Mutating a nanobody against an Enterococcus RinA family regulator

The target is a RinA family phage transcriptional regulator from Enterococcus, or possibly one domain of it. All structures and outcomes here are computed predictions, plausible but never checked by experiment.

Target sequence: MKRMHKNGFEKVRDLMFEYPYFEDHLRKLGNNNSDVAIKLAETQQAIKGCMDNEPDENLKRFIECYYFKRYSMNKSLNEAHYSWSSIKRKRKAFFKKVAQELSIYWE

Starting nanobody: QLQLVESGGGLVQAGGSMRLSCAASGSIKGLIMGWHRQAPGKQRELVAAISDGGTKYDDSVKGRFTISRDNTKNTVYLQMNSLKVEDTAVYYCARIFNIGDVEVFYWGQGTQVTVSS

The two are predicted to dock like this:
């Protein structure tokens, strides 16, 4: 049995990696009121809102480094002053908040 | 998904007043909301916008129109005073997304405003 659909964590993960490129994607679409453009804009605002409201500055630093700048895991953990064991649960909780803002089923 | 329903449009004599309402199906707190209008044969243009940072108006309506909102009723208003025939248009409520330098709009259905001389 092959898994053919992403779960909620995997969906949010992919959006977090693409977040830095949403402006360029919107510019290339050329249509600023299509369903695709609106979904991209809503997604960008949900992620930005979750980042802006996150009180853990070290978690935000890790997300910026690993997902937005695509640094290695080791470099991202060092920049954020976190260990992998410390970040796993906090990252999952953050992704769940993003999923909630986007009405993505979380498993 | 946020749905927007405009109301309050109709026929009014020049010099008169009219208030448009835009009822949202969910919270508008923290959102950028606006009113745009489109006259026959013309492009849709911004009339007024409101956000947590304040309000913005097109020069042609400044001093005559006021945008406001009630977050408890999830409603945006446009008070239009000293109406002119040139204000005749379909007025659209919008949620406005600013993504870097790109604007994205989610539009309501529109309400007709007709100003007769």
């Amino acid at each position: 049995m092959k898994r053919m659909h992403k779960n909620g964590f995997e969906k949010v993960r992919d959006l977090m990696f693409e977040y830095p490129y949403f402006e360029d994607h919107l510019r290339k679409l050329g249509n600023n009121n299509s369903d695709v453009a609106i979904k991209l804009a809503e997604t960008q605002q949900a992620i930005k809102g979750c980042m802006d409201n996150e009180p853990d500055e070290n978690l935000k630093r890790f997300i910026e480094c690993y997902y937005f700048k695509r640094y290695s895991m080791n470099k991202s953990l060092n920049e954020a002053h976190y260990s992998w064991s410390s970040i796993k649960r906090k990252r999952k909780a953050f992704f769940k908040k993003v999923a909630q803002e986007l009405s993505i089923y979380w498993e | 998904q946020l749905q927007l329903v405009e109301s309050g449009g109709g026929l009014v004599q020049a010099g008169g007043s009219m208030r448009l309402s835009c009822a949202a199906s969910g919270s508008i707190k923290g959102l950028i909301m606006g009113w745009h209008r489109q006259a026959p044969g013309k492009q849709r243009e911004l009339v007024a916008a409101i956000s947590d940072g304040g309000t913005k108006y097109d020069d042609s309506v400044k001093g005559r129109f006021t945008i406001s909102r009630d977050n408890t009723k999830n409603t945006v208003y446009l008070q239009m005073n000293s109406l002119k025939v040139e204000d005749t248009a379909v007025y659209y409520c919008a949620r406005i997304f600013n993504i870097g330098d790109v604007e994205v709009f989610y539009w309501g259905q529109g309400t007709q405003v007709t100003v007769s001389s």

Numbering runs sequentially along each chain and follows no antibody scheme.

The starting design meets the target through its CDR3 loop. Binder F97 rests on target A41, E42 and Q45, binder I99 on target E23, L26, A41 and Q44, and binder V104 on target L26, A37, I38 and A41. Around them, binder V102 lies against target R27 and binder Y106 against target I38. Hydrogen bonds join binder R95 to target Q45 and the backbone of binder F105 to that of target N32. Binder D101 has a backbone hydrogen bond with target E23, although their negative charges sit close together.

Trial 1. The binder mutations G30Y, D101E and F105I leave the calculation indifferent. The longer E101 keeps the backbone bond to target E23 and reaches a salt bridge with target R27, while a shift in pose brings binder I99 onto target F22. However, I105 loses the backbone bond to target N32, and Y30 finds no lasting partner. The gains and losses may cancel.

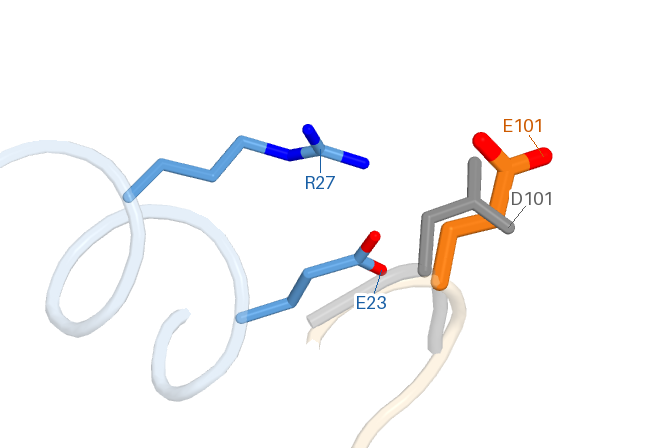
D101E beside target E23 and R27, with the old side chain gray, the new one orange and target residues blue. These views use one predicted model apiece and draw its polar contacts as dashes; the description keeps to bonds found in a majority of the models.

Trial 2. With I28R and G30Y in CDR1, the design comes out level with the start. Neither position had a steady contact before. The pose shifts and binder L2 settles on target E42, but R28 only grazes target E42, E101 and L102, and Y30 only brushes target Q45. Such light contacts probably add little.

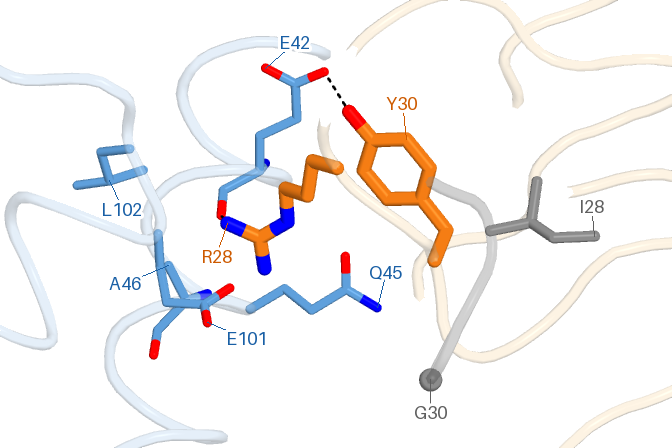
I28R and G30Y near target E42, Q45, E101 and L102, with the old binder overlaid on the new pose.

Trial 3. The pair K29F and G30Y is disfavored by the calculation. The original residues have no stable contacts to lose, and the variant cannot be placed reliably, so contacts do not explain the result.

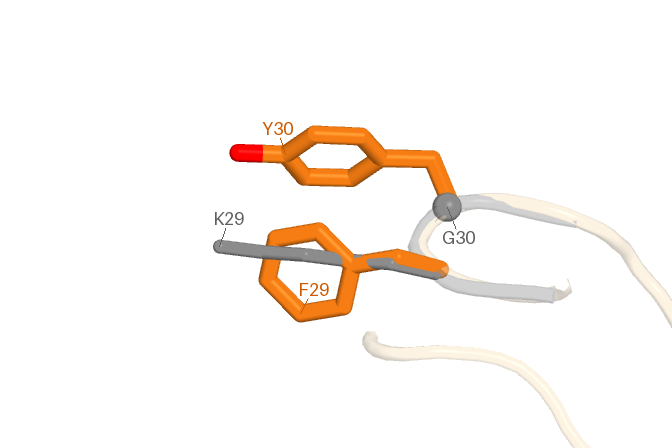
K29F and G30Y, overlaid on the earlier pose.

Trial 4. Combining D101I with Y106W is strongly disfavored. Binder D101 had bonded to target E23 and binder Y106 had leaned on target I38, and now no dependable pose emerges. Isoleucine may suit the charged surroundings poorly, or tryptophan may be too bulky.

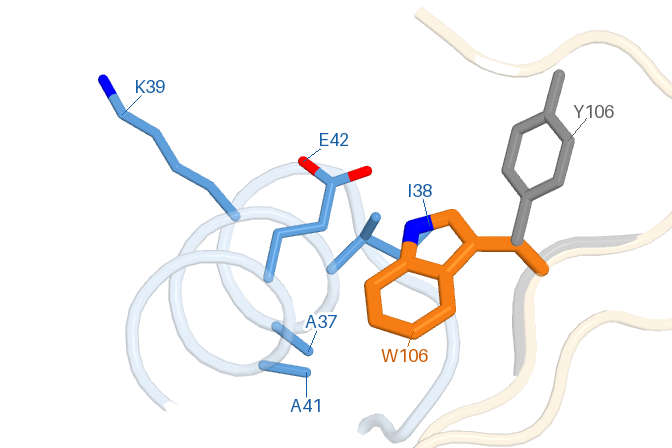
Y106W on the earlier pose, near target A37, I38 and E42.

Trial 5. The calculation disfavors F97Y, N98D and F105Y together. In the starting binder, F97 covers target A41, E42 and Q45, N98 skims target Q45, and F105 bonds to target N32. The new geometry is uncertain, but a hydroxyl at 97 could be hard to bury, and aspartate adds negative charge to a loop already facing acidic residues.

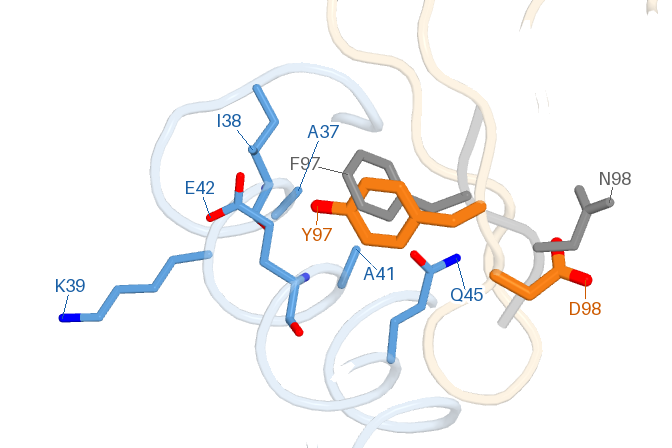
F97Y and N98D on the earlier pose, near target A41, E42 and Q45.

Trial 6. R95L with V102R is heavily disfavored, and no trustworthy pose results. Leucine cannot make the side-chain hydrogen bonds of binder R95, which had engaged target Q45. Arginine at 102 puts a positive charge where valine lay against target R27, so repulsion is another possible cause.

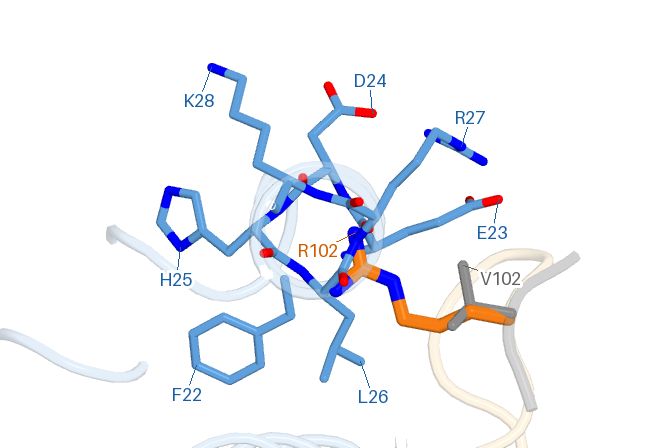
V102R on the earlier pose, near target E23, L26 and R27.

Trial 7. F97H and G100L are strongly disfavored by the calculation. Histidine offers a smaller, more polar ring to the patch around target A41. Binder G100 had hardly met target E23, but glycine may allow a loop shape that leucine resists. Without a reliable pose, both explanations remain guesses.

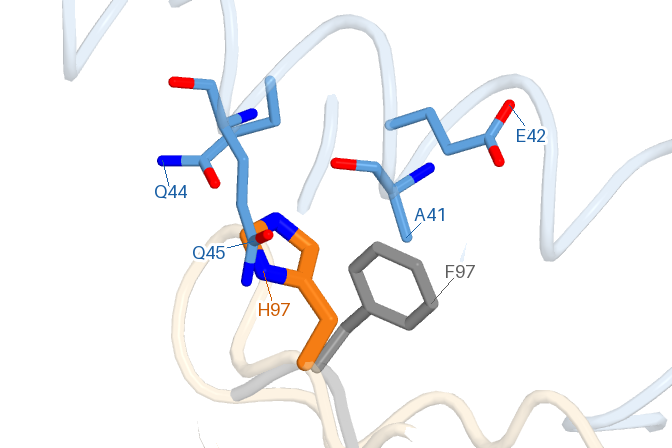
F97H on the earlier pose, near target A41, E42, Q44 and Q45.

Trial 8. The pair D101E and E103Q is favored by the calculation and is carried forward in the new running best. In a shifted pose, binder E101 keeps the backbone bond to target E23 without the close approach of like charges. Binder Q103 forms a backbone hydrogen bond with target N32, which E103 only grazed. Less repulsion and the added bond may both help.

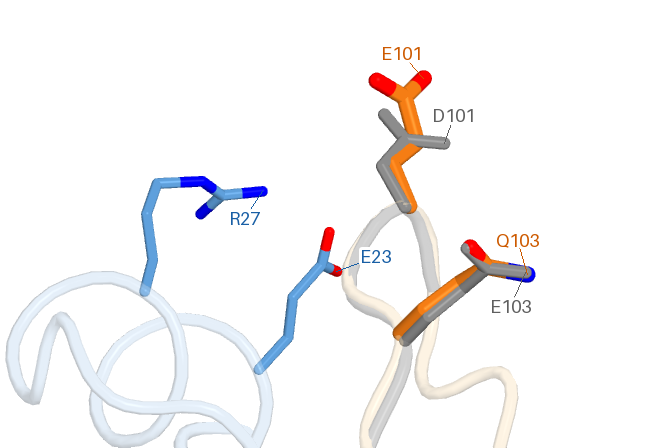
D101E and E103Q, with target E23 and R27.

Trial 9. Adding K29F and F105I makes no appreciable difference against the running best. The nanobody takes a different pose, in which the previously idle position 29 lies against target F17, Y66 and R70 and makes a backbone bond to that arginine. Binder I105 loses the bond to target N32. One set of contacts seems to be traded for another.

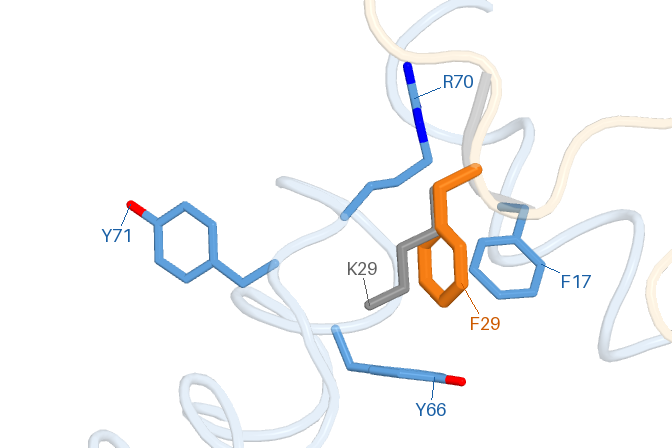
K29F near target F17, Y66 and R70, with the old binder overlaid on the new pose.

Trial 10. The calculation strongly disfavors F97Y with I99L. In the running best, both positions touch target A41 and Q45, and I99 also reaches target E23, L26 and Q44. The variant has no convincing placement. Since the mutations only add a hydroxyl and move a branch point, this patch may demand a precise shape.

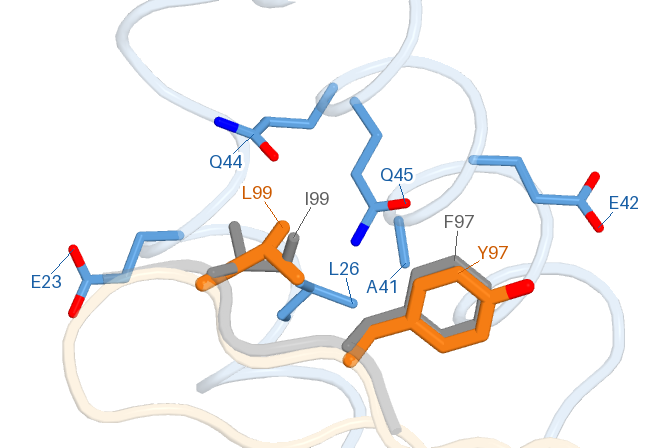
F97Y and I99L among target E23, L26, A41 and Q45.

Trial 11. F97E plus V104A is sharply disfavored, with the pose left unresolved. Glutamate replaces the ring beside target E42 with a like charge. Alanine shortens a side chain that had touched target L26, N32, A37, I38 and A41. Either could undermine the hydrophobic center of the interface.

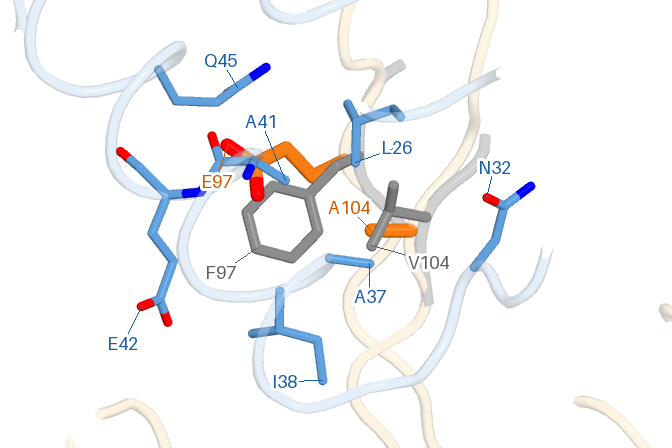
F97E and V104A on the earlier pose, near target L26, I38, A41 and E42.

Trial 12. Together, R95S, F97W and V104N are strongly disfavored. Binder R95 has no steady contact in the running best, so suspicion falls more on the other two, though no secure pose confirms this. Tryptophan may crowd target A41 and E42, and asparagine brings a polar amide to target L26 and I38.

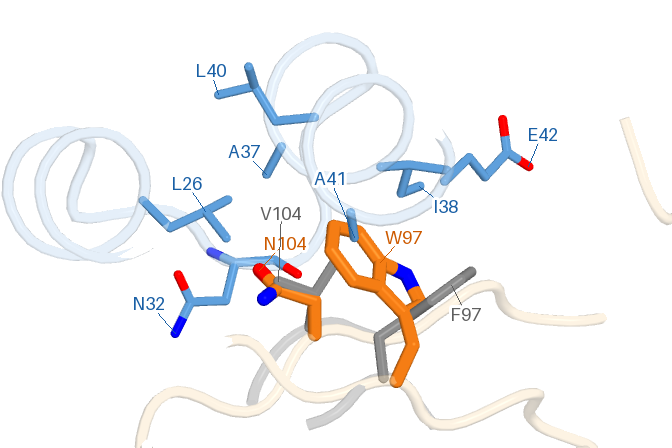
F97W and V104N on the earlier pose, near target L26, I38, A41 and E42.

Trial 13. K29F, G30Y and F105I are neither favored nor disfavored. Binder positions 29 and 30 stay free of lasting contacts. Binder I105 gives up the backbone bond and merely brushes target N32, N33 and I38, which suggests that phenylalanine is dispensable at this position.

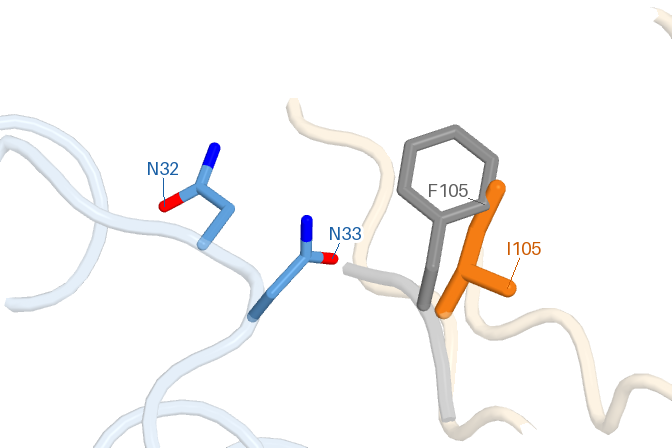
F105I beside target N32 and N33.

Trial 14. Binder mutations E101Y and V102L are heavily disfavored by the calculation. The glutamate had a backbone bond with target E23, and the valine sat on target L26 and R27. The variant's position is unclear, but larger side chains may not fit against this target helix.

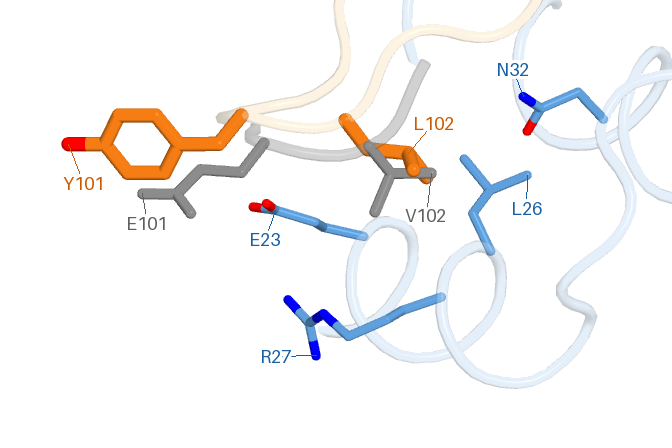
E101Y and V102L near target E23, L26 and R27.

Trial 15. With K29F, Q103E and F105V, the result is essentially unchanged. Binder positions 103 and 105 both lose their bonds to target N32. In a different pose, F29 again gains contacts with target F17, Y66 and R70, perhaps making up for the loss.

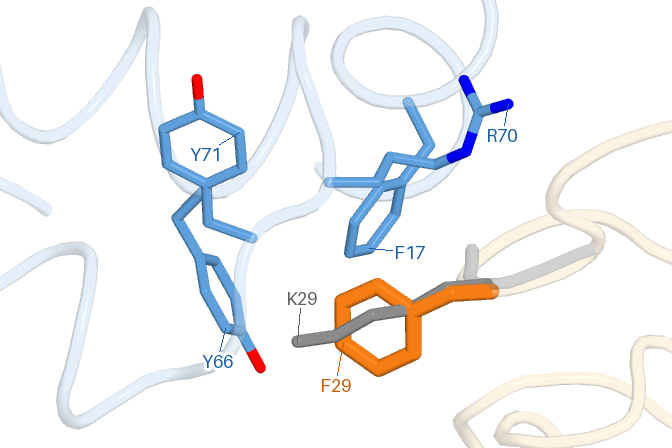
K29F near target F17, Y66, R70 and Y71, with the old binder overlaid on the new pose.

Trial 16. E101D with F105V roughly ties the running best. Binder D101 keeps its backbone bond but again brings its charge close to target E23. The backbone bond at binder 105 moves from target N32 to N33, and binder R95 regains its bond to target Q45. Aspartate at 101 thus appears tolerable in this combination.

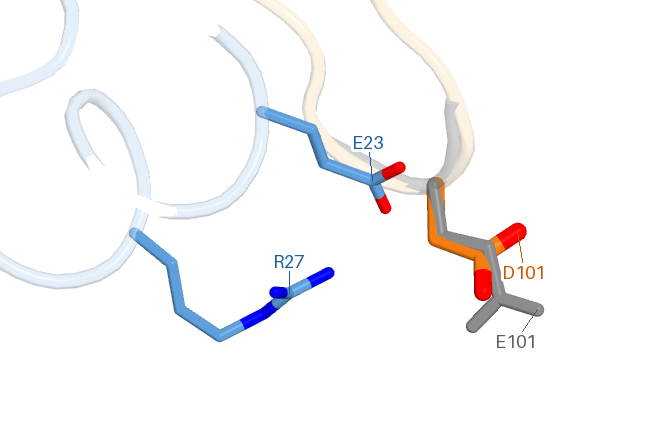
E101D beside target E23 and R27.

Trial 17. Q103N and V104F are strongly disfavored and yield no credible pose. Valine had nestled among target L26, N32, A37, I38 and A41, where a phenyl ring is probably too large. Shortening binder 103 may also disturb its backbone bond with target N32.

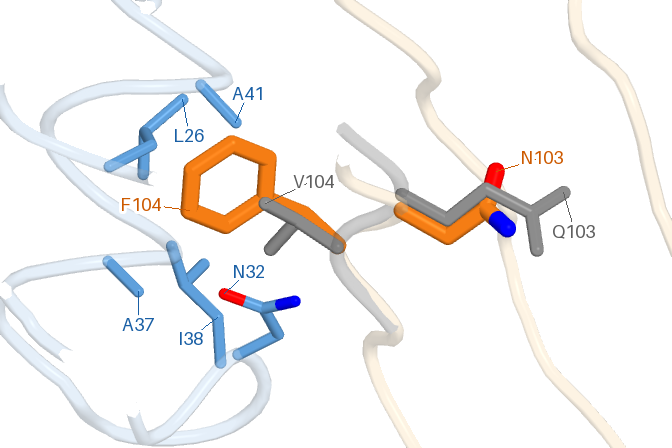
Q103N and V104F on the earlier pose, near target L26, N32, I38 and A41.

Trial 18. I28R, K29F and G30Y are strongly favored by the calculation and join the running best. None of these positions had a steady contact before. Now F29 lies on target G49, C50 and E101, while Y30 covers target Q45, K48 and G49 and hydrogen bonds to target D52. Binder S27 gains a hydrogen bond to target E101, which R28 only grazes. Lacking a side chain, target G49 plausibly leaves room for rings to lie against the helix. The same aromatic pair brings no gain in trials 3 and 13, so R28 may help position the loop, although those designs also differ elsewhere.

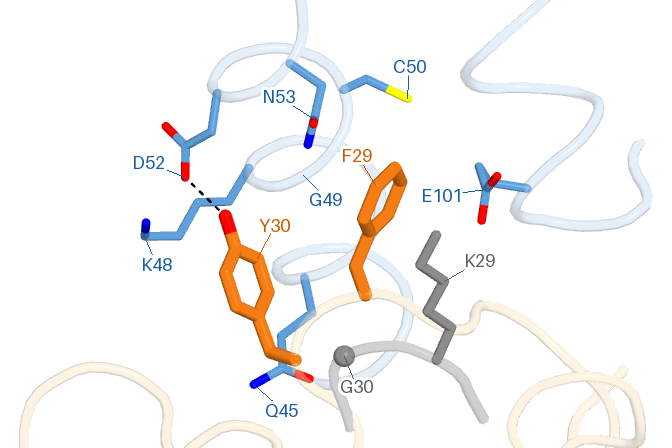
K29F and G30Y near target K48, G49, C50, D52 and E101, with the old binder overlaid on the new pose.

The best design overall comes from trial 18 and carries I28R, K29F, G30Y, D101E and E103Q. The calculation strongly favors it over the start, and its interface is predicted with moderate confidence.

Final nanobody: QLQLVESGGGLVQAGGSMRLSCAASGSRFYLIMGWHRQAPGKQRELVAAISDGGTKYDDSVKGRFTISRDNTKNTVYLQMNSLKVEDTAVYYCARIFNIGEVQVFYWGQGTQVTVSS

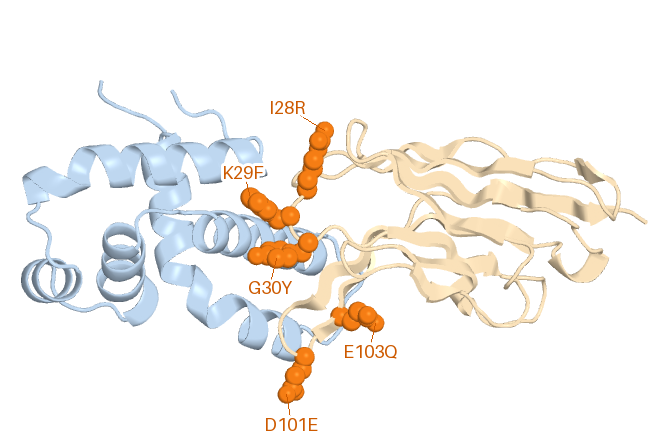
The final complex, with the target pale blue, the binder pale orange and side chains that differ from the start as orange spheres.

The predictions favor a binder with a closely fitted hydrophobic CDR3. Binder F97, I99 and V104 surround target A41 and extend to target L26, I38 and Q45, flanked by binder V102 and Y106. This points to a plain phenyl ring at 97, compact branched side chains at 99, 102 and 104, and tyrosine at 106. Every variant altering one of these is disfavored, though always alongside other mutations.

At the polar edge, the favored binder has glutamate at 101 and neutral glutamine at 103, with backbone bonds to target E23 and N32. Binder E101 is again near the charge of target E23 in the final model, so relief of repulsion is an uncertain explanation. Binder 105 tolerates isoleucine or valine in the combinations tried.

The largest predicted gain comes from adding CDR1 to the interface, with aromatic residues at binder 29 and 30 over target G49, accompanied by arginine at 28. Subsets of that trio bring no gain in the designs tried. The predictions therefore favor keeping the three together, while avoiding extra bulk, lost packing or new polar groups in the hydrophobic center of CDR3.